The target is the major MR/P fimbria protein from Pseudomonadaceae: MNALTTLKAALALALGVTAQGVLAKDGTVNFSGSIIDAPCSIMGGDANQTVDLGQISNSVLAAGGVGTRSPLVDFTIKLTGCGVVAKTARVTFAATADPANATLLAVTGGATGVGIQISTGGGRQVVNPGAASQNFQLRQGDNELQFQAAYVSTSTQVRPGAANAMAQFTVSYQ

The starting design is a 63-residue minibinder: GGPLLFIGPPLPVPLEFKPGMSKEEMIAALREAIRRLRELPDKEEAAFYIRQVERMIRALEAQ

Backbone model:
Amino acid sequence: MNALTTLKAALALALGVTAQGVLAKDGTVNFSGSIIDAPCSIMGGDANQTVDLGQISNSVLAAGGVGTRSPLVDFTIKLTGCGVVAKTARVTFAATADPANATLLAVTGGATGVGIQISTGGGRQVVNPGAASQNFQLRQGDNELQFQAAYVSTSTQVRPGAANAMAQFTVSYQ
Amino acid sequence: GGPLLFIGPPLPVPLEFKPGMSKEEMIAALREAIRRLRELPDKEEAAFYIRQVERMIRALEAQ
Repeated sequence: MNALTTLKAALALALGVTAQGVLAKDGTVNFSGSIIDAPCSIMGGDANQTVDLGQISNSVLAAGGVGTRSPLVDFTIKLTGCGVVAKTARVTFAATADPANATLLAVTGGATGVGIQISTGGGRQVVNPGAASQNFQLRQGDNELQFQAAYVSTSTQVRPGAANAMAQFTVSYQ
Repeated sequence: GGPLLFIGPPLPVPLEFKPGMSKEEMIAALREAIRRLRELPDKEEAAFYIRQVERMIRALEAQ
């Protein structure tokens, strides 16, 4: 009445396949990184940066009115192994835009009346959040894409506090 | 240190700093990102991203 005979046959077939070897461990080496489909690589564990913008007086930012900029701090995005096919690169920074000035990154941590400007060309070419930068000319091999960051006042009333931001970048090649 | 701008490639998990977040709220968001990264099937990929997020937490804690 019950299919006991069919169950026994199915079990015998399953047992005939179970004699596979167990891999022995001699040791482990941990590697980290990623492989991307791009003409250049971004330098390994140094793709992430913390840019220290310094402590800037709220009275200094307020004294020039809205749009007063703190001293520029340089940072770079380093590309390695660039081939001959890619001639230029552009960088887009994804970040929350400042609600009062969409050309600036919004800050967090307590400060108000200030945002962060990302620029190239010694501060002359602003890179808005979500917009591609100017074209950088690439040479074969290693390239350093130079940027600047600074605080910019968005109000005559600058409230002191921590003024942190995060930007995620992508590189596009032409 | 002083106020910080974090620059990096996109993470494979959600992470956003919203206007008005305190330092403690930013650290909590970063710890949640670590928890999600630990769930990735590729443990070597996860470890790569976790090291980056841990660096951010240490920088905020030193502030």

The site is a groove between two target strands, one running from Gln49 to Asp52 and the other from Asn164 to Thr170. Binder residues 4 to 8 lie in it as a strand, hydrogen-bonding through the backbone to both sides. Binder Leu5 and Ile7 face into the groove, while Leu4 and Phe6 lie across its rim. A long loop and two helices follow and touch the surrounding surface.

Every structure and binding change described here is a computational prediction, not an observation. Each candidate is compared with the incumbent, the best design up to that point. Mutations are always in the binder, and the residues they contact are the target's.

The first candidate is F17Y+P19E+M26L+E44Q. In the binder's loop, Phe17 rests on target Met166 and Pro19 on Thr96; in its helices, Met26 meets Asn164 and Glu44 grazes Phe31 and Ser32. The set is predicted to weaken binding, and no reliable pose emerges. Adding polarity to two packing residues in the loop may be the cost, though the four changes cannot be separated.

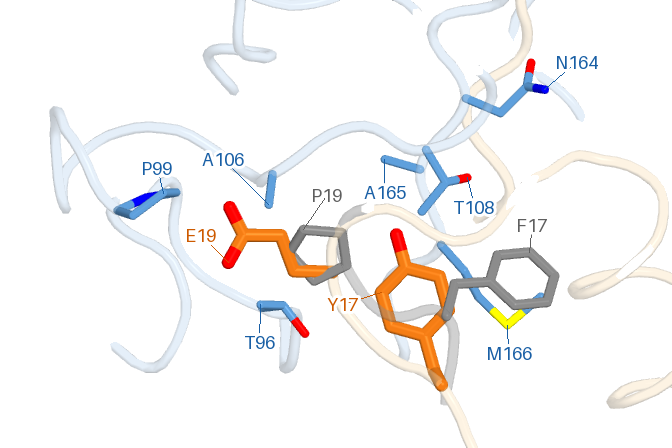
F17Y and P19E near target Thr96 and Met166, with old side chains in gray, new ones in orange and target residues in blue. Only one of the repeated predictions is pictured each time, with dashes for its possible hydrogen bonds; only those that persist from model to model count as bonds in the text.

L5W+G8T alters the strand, where binder Leu5 pairs with Val51 and packs on Ala165, and Gly8 pairs with Ala167 and Phe169. By the model, this candidate is far less likely to bind, and its placement is uncertain. An indole is probably too bulky for an inward-facing position, although the threonine may contribute.

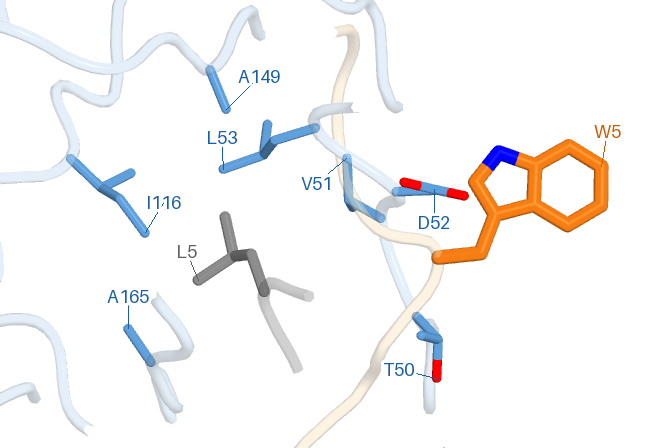
L5W laid onto the earlier design's pose, among target Val51, Ile116 and Ala165.

In F6L+E44W, binder Phe6 spans Thr50 and Met166 while pairing with Ala165 and Ala167; Glu44 hardly reaches the target. The pair is predicted to impair binding. There is no trustworthy pose to inspect, but leucine may cover the rim less well than a flat ring.

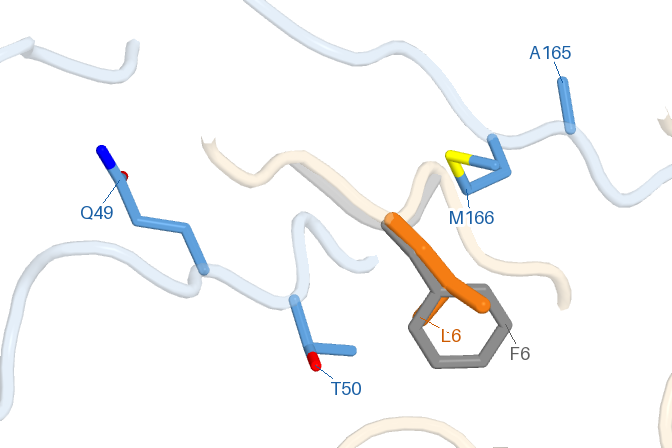
F6L beside target Thr50 and Met166.

P3A+G8R changes both ends of the strand. Binder Pro3 makes a backbone bond to Leu53 and packs on Gln55, Tyr151 and Ala163, while Gly8 offers only backbone pairing. Binding is predicted to strengthen, and this becomes the incumbent. Ala3 keeps the backbone bond and settles against Leu53, Gly54 and Tyr151. Arg8 keeps the pairing and adds packing and a hydrogen bond with Asn48. Binder Gly2 also gains a backbone bond to Ala163, as do Leu11 and Leu15 to Gln168. Both new residues suit an extended strand better than those they replace, so either could be responsible.

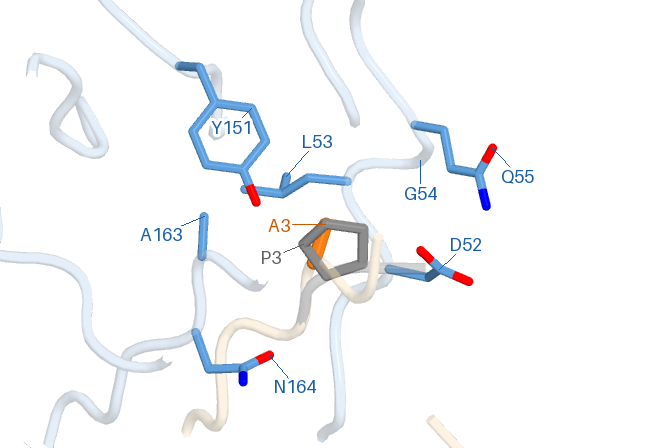
P3A among target Leu53, Gly54, Tyr151 and Ala163.

Next comes F6L+I7V. Binder Phe6 covers Thr50 and Met166, and Ile7 pairs with Gln49 while reaching Phe75, Phe93 and Phe169. The model finds binding much less likely and cannot place the binder with confidence. F6L has now appeared in two setbacks, and valine would plausibly leave a gap in the aromatic pocket.

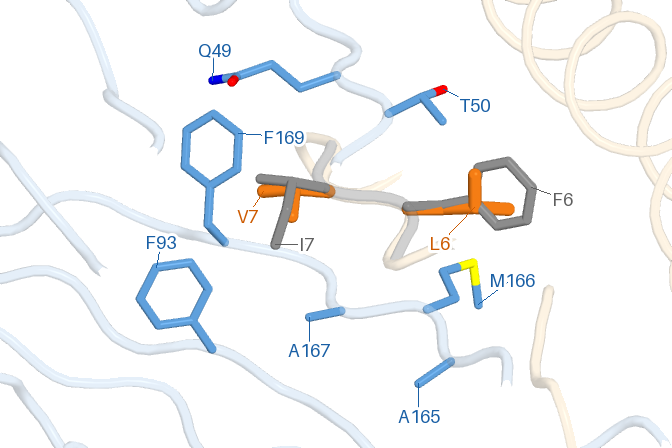
F6L and I7V with target Thr50, Phe93, Met166 and Phe169.

L11M+F17L concerns the loop. Binder Leu11 has a backbone bond to Gln168, and Phe17 has one to Thr96 besides packing on Met166. The mutations are predicted to be severely damaging, with no dependable pose. Backbone bonds need no particular side chain, so I suspect lost ring packing or a change in loop shape.

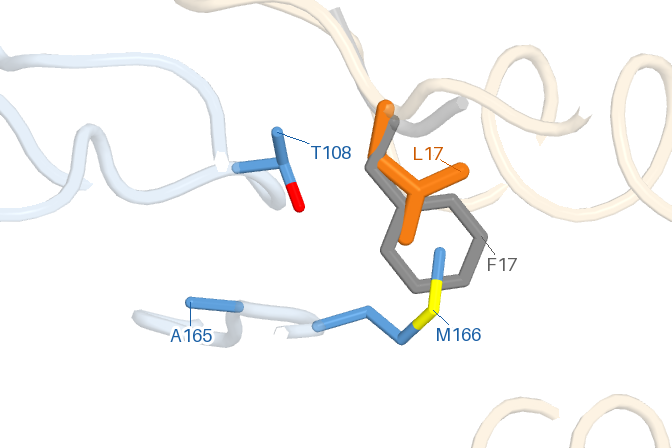
F17L near target Thr108, Ala165 and Met166.

G2N+L11I+F48Y+A59E is more scattered. Binder Gly2 and Leu11 make backbone bonds to Ala163 and Gln168 respectively, while Phe48 and Ala59, in the second helix, make no lasting contact. This combination is predicted to improve binding and takes over as incumbent. Glu59 now packs on Thr50 and hydrogen-bonds to it, and Ile11 retains the Gln168 bond. Asn2 only brushes the target around Gly54 and Ala163, and Tyr48 just reaches target Asn48. Elsewhere, binder Arg8 gains Met166 and Pro19 loses Ala106. The new link from helix to Thr50 is an attractive explanation, but it is not tested alone.

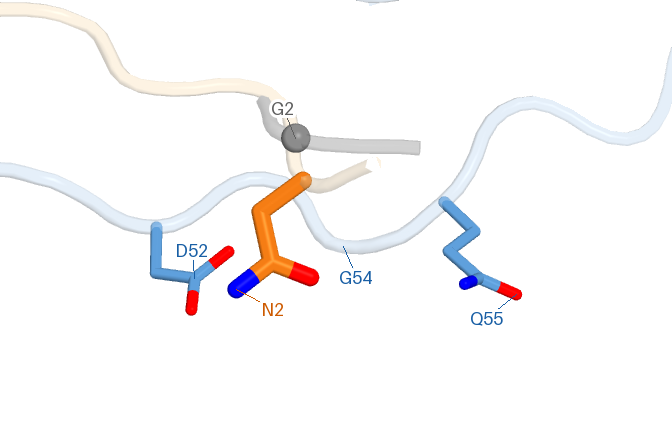
G2N near target Asp52, Gly54 and Gln55.

With A3L+L4Y+I11V+L15Y, the starting contacts are binder Ala3 against Leu53, Tyr151 and Ala163, Leu4 across Thr50 and Asp52, Ile11 bonded to Gln168, and Leu15 on Met166. A large loss of binding is predicted, and the pose is unresolved. Enlarging two neighbors at the entrance to the groove may crowd it.

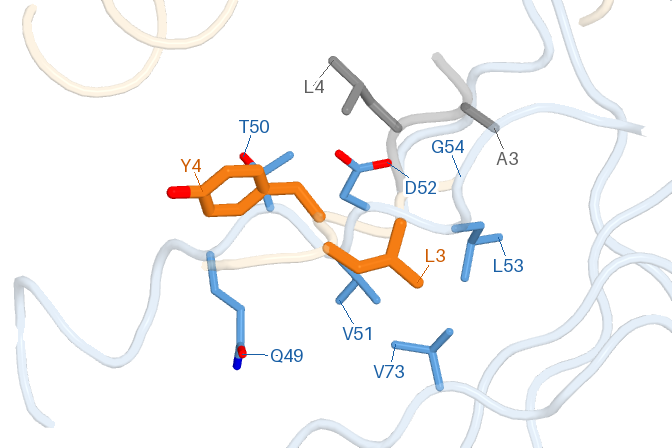
A3L and L4Y laid onto the earlier design's pose, near target Thr50, Asp52 and Leu53.

A3S+E59K replaces binder Ala3, tucked beside Tyr151, and Glu59, the helix's link to Thr50. The pair is predicted to be tolerated, with essentially no change, so the incumbent stays. Ser3 keeps the Leu53 backbone bond and trades some packing for a hydrogen bond to the backbone of Ala163. Lys59 engages Thr50 as glutamate did, and binder Pro19 picks up Pro99 and Ala106. Unless the effects cancel, position 3 accepts a small polar group and the sign of the charge at 59 matters little, as suits a neutral hydroxyl partner.

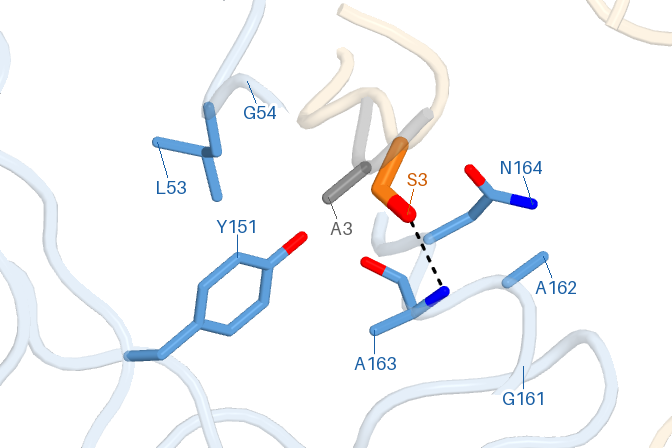
A3S among target Leu53, Tyr151 and Ala163.

A3I+R8K+P10N+E59L touches binder Ala3 by Leu53, Arg8 on Asn48 and Met166, Pro10 on Thr170, and Glu59 on Thr50. It is predicted to weaken binding sharply, and no convincing pose is found. Isoleucine may be too large at position 3, and leucine cannot hydrogen-bond to Thr50 through its side chain, but the other changes could matter too.

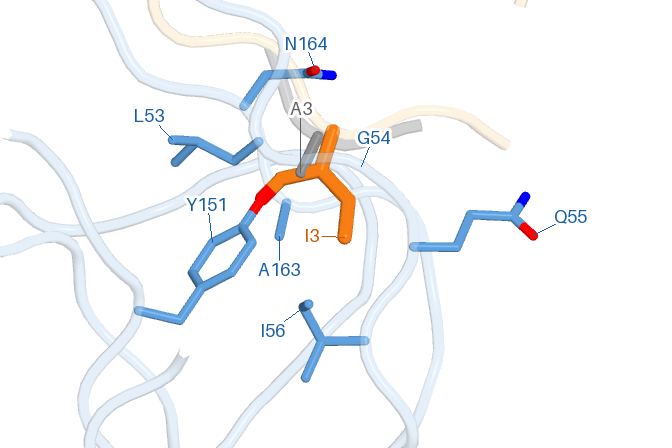
A3I with target Leu53, Ile56, Tyr151 and Ala163.

In L4S+A62N, binder Leu4 packs on Thr50 and Asp52 and makes backbone bonds to Asn164 and Ala165; Ala62 has no steady partner. The model makes this candidate far less likely to bind. Ser4 preserves the backbone bonds but loses the packing, and Asn62 stays clear of the target. New contacts from binder Phe6 to Asn164, Pro19 to Ala106 and Tyr48 to Ser32 do not compensate. Backbone pairing alone seems insufficient at position 4.

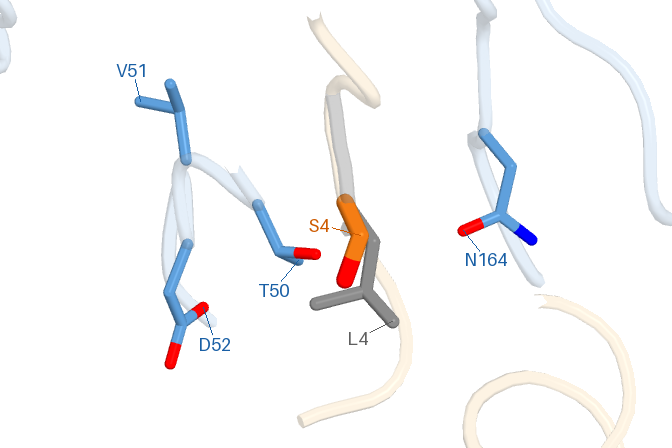
L4S beside target Thr50, Asp52 and Asn164.

A3E+L5R+R8A+G20D replaces binder Ala3 by Tyr151, Leu5 on Ala165, Arg8 on Asn48 and Met166, and Gly20, which skims Val107. Binding is predicted to be greatly impaired, and the model settles on no firm pose. Burying charges at positions 3 and 5 would be costly, and alanine cannot supply the side-chain contacts of Arg8.

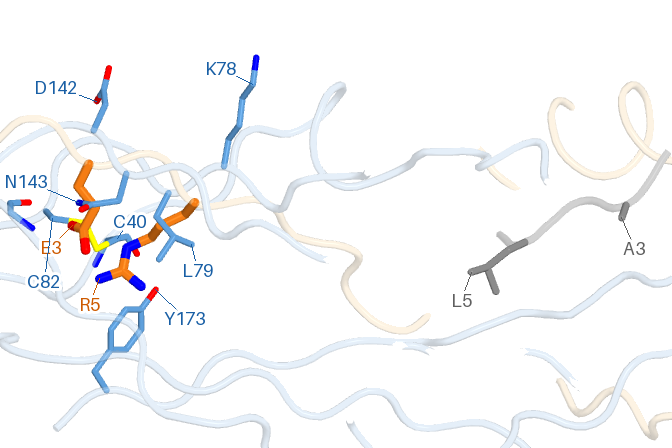
A3E and L5R laid onto the earlier design's pose, with target Cys40, Lys78, Arg139 and Asp142.

F6Y+Y49H pairs a change at binder Phe6, over Thr50 and Met166, with one at Tyr49, a helix residue without a steady target contact. It is predicted to be advantageous and is carried forward as the incumbent. Tyr6 makes the same contacts as phenylalanine, and His49 stays off the interface, so their contacts do not explain the gain. Keeping the ring is at least consistent with the poorer predictions for the F6L candidates.

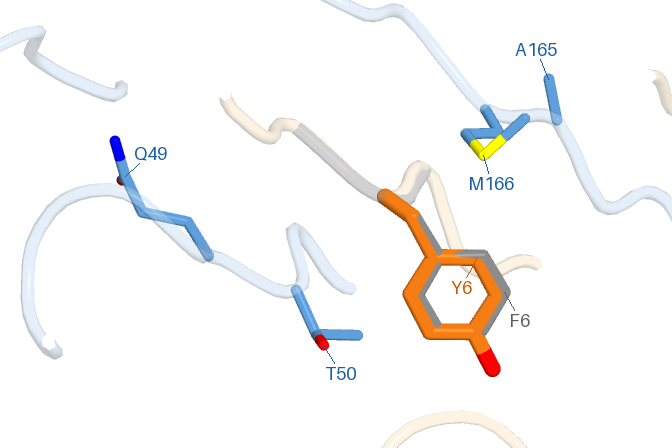
F6Y beside target Thr50 and Met166.

L4F+G20A changes binder Leu4, on Thr50 and Asp52, and Gly20, which now grazes Thr108. The prediction is for much weaker binding. Phe4 reproduces leucine's contacts and Ala20 lightly touches Val107, but binder Asn2 loses a backbone bond that it makes to Ala163 in the incumbent. That seems little for so large a drop. The ring may disturb the strand's start, or the loop may need glycine's flexibility.

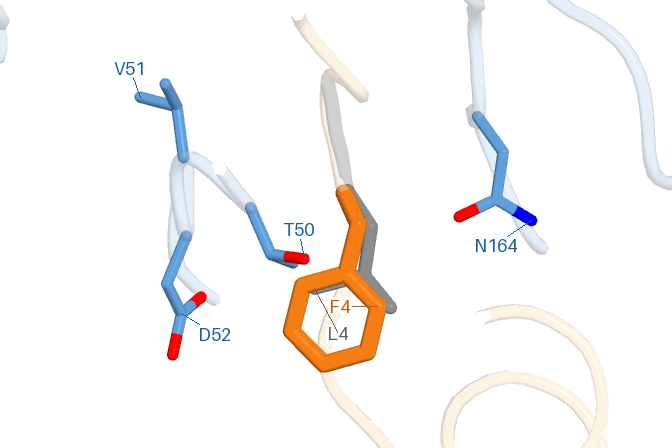
L4F with target Thr50, Asp52 and Asn164.

L5Q+I7V+Q52R+Q63S takes in both inward-facing residues. In this incumbent, binder Leu5 reaches Ile116, Ile118 and Ala165, and Ile7 sits among the three phenylalanines. Binder Gln52 packs on Asn48, and Gln63 hydrogen-bonds to Asn164. The set is predicted to be highly damaging and yields no credible pose. A buried amide and a shortened side chain would both fit the hydrophobic floor poorly.

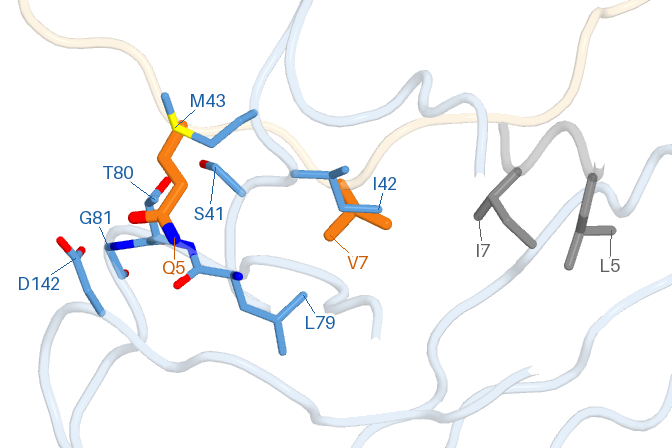
L5Q and I7V laid onto the earlier design's pose, with target Ile42, Met43 and Leu79.

P10Y+F17I+K23Q+E59H replaces binder Pro10 on Thr170, Phe17 on Ala165 and Met166, Lys23 lightly against Gly109, and Glu59 on Thr50. Binding becomes far less likely by the model, and the binder's position is uncertain. This is another unfavorable substitution of Phe17, though losing the rigidity of Pro10 could also unsettle the loop.

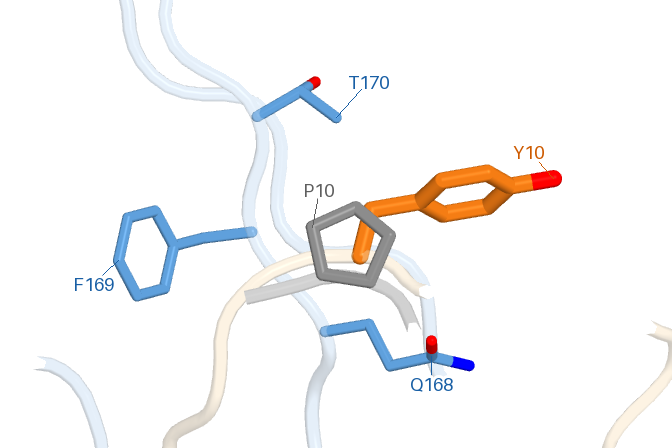
P10Y near target Gln168, Phe169 and Thr170.

L4F+Y6E alters the rim, where binder Leu4 covers Thr50 and Asp52 and Tyr6 covers Thr50 and Met166. It is predicted to impair binding severely. Backbone pairing survives, Phe4 shifts from Asp52 to Asn164, and Glu6 keeps Met166 but exchanges packing on Thr50 for a hydrogen bond. Binder Arg55 also bonds to Thr50, and Pro19 gains Ala106. However, binder Glu16 loses its bond to Thr96, and Phe17 and Glu59 lose packing on Ala165 and Thr50 respectively. Polar bonds seem a poor substitute for ring packing here, although L4F may share the blame.

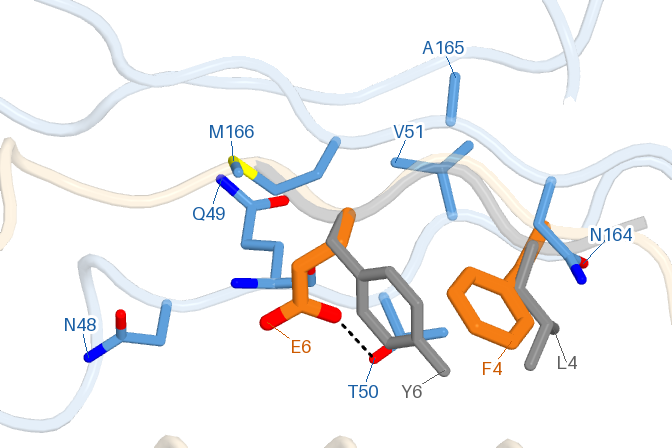
L4F and Y6E with target Thr50, Asn164 and Met166.

In L4T+L15E+E16H+G20F, binder Leu4 lies on Thr50 and Asp52, Leu15 on Met166, Glu16 bonds to Thr96, and Gly20 skims Thr108. The model predicts a steep fall in binding and offers no secure pose. Threonine may cover too little of the rim, and glutamate is an unpromising partner for the nonpolar Met166.

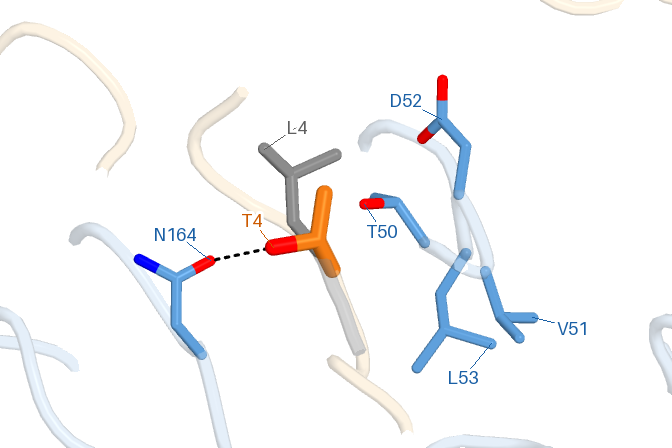
L4T beside target Thr50, Asp52 and Asn164.

R8S+P9Y+M26K+L60A replaces binder Arg8 on Asn48, Met166 and Gln168, Pro9 on Ala47 and Phe169, Met26 on Thr108 and Asn164, and Leu60, which just touches Asn164. This candidate is far less likely to bind by the model, with no well-defined pose. Serine lacks arginine's reach, and the helix mutations may also loosen the binder's own core.

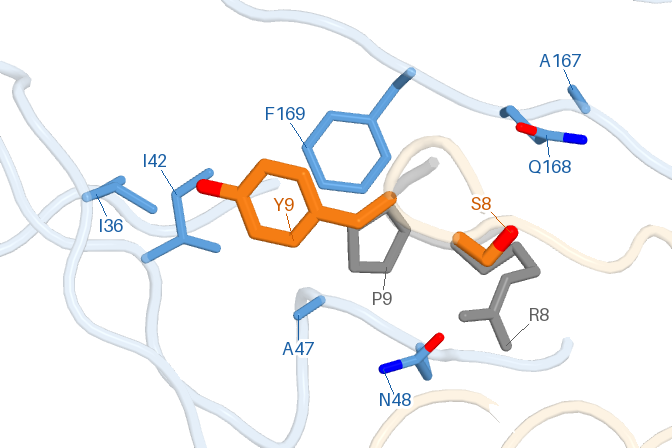
R8S and P9Y near target Ala47, Asn48, Gln168 and Phe169.

The best design overall is the incumbent established by F6Y+Y49H, carrying G2N+P3A+F6Y+G8R+L11I+F48Y+Y49H+A59E relative to the start. It is predicted to bind far better than the starting design, and its interface is modelled with confidence.

Its sequence is: GNALLYIRPPIPVPLEFKPGMSKEEMIAALREAIRRLRELPDKEEAAYHIRQVERMIRELEAQ

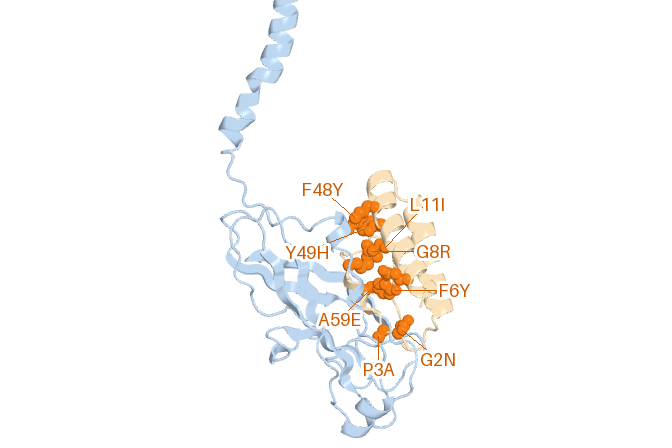
The final complex, with the target in pale blue, the binder in pale orange and side chains that differ from the start as orange spheres.

What the predictions favor against this target is a strand at binder positions 4 to 8 that pairs with both walls of the groove and fills it closely. Leu5 suits the floor at target Ile116, Ile118 and Ala165, and Ile7 suits the pocket of Phe75, Phe93 and Phe169. On the rim, they favor leucine at 4 and an aromatic ring at 6, over target Thr50 and Met166. Position 3 does best small, as alanine or serine, and position 8 with an arginine reaching target Asn48. Beyond the strand, they favor keeping Pro9 and Pro10, nonpolar Leu15 and Phe17 against target Met166, and a long polar side chain of either charge at 59, facing target Thr50.

They argue against bulk or charge at 3, polar or oversized residues at 5, shortening Ile7, losing the ring at 6, and replacing Leu4, Phe17 or Gly20. Because every candidate combines mutations, these preferences are inferences, firmest where the same position recurs with the same result.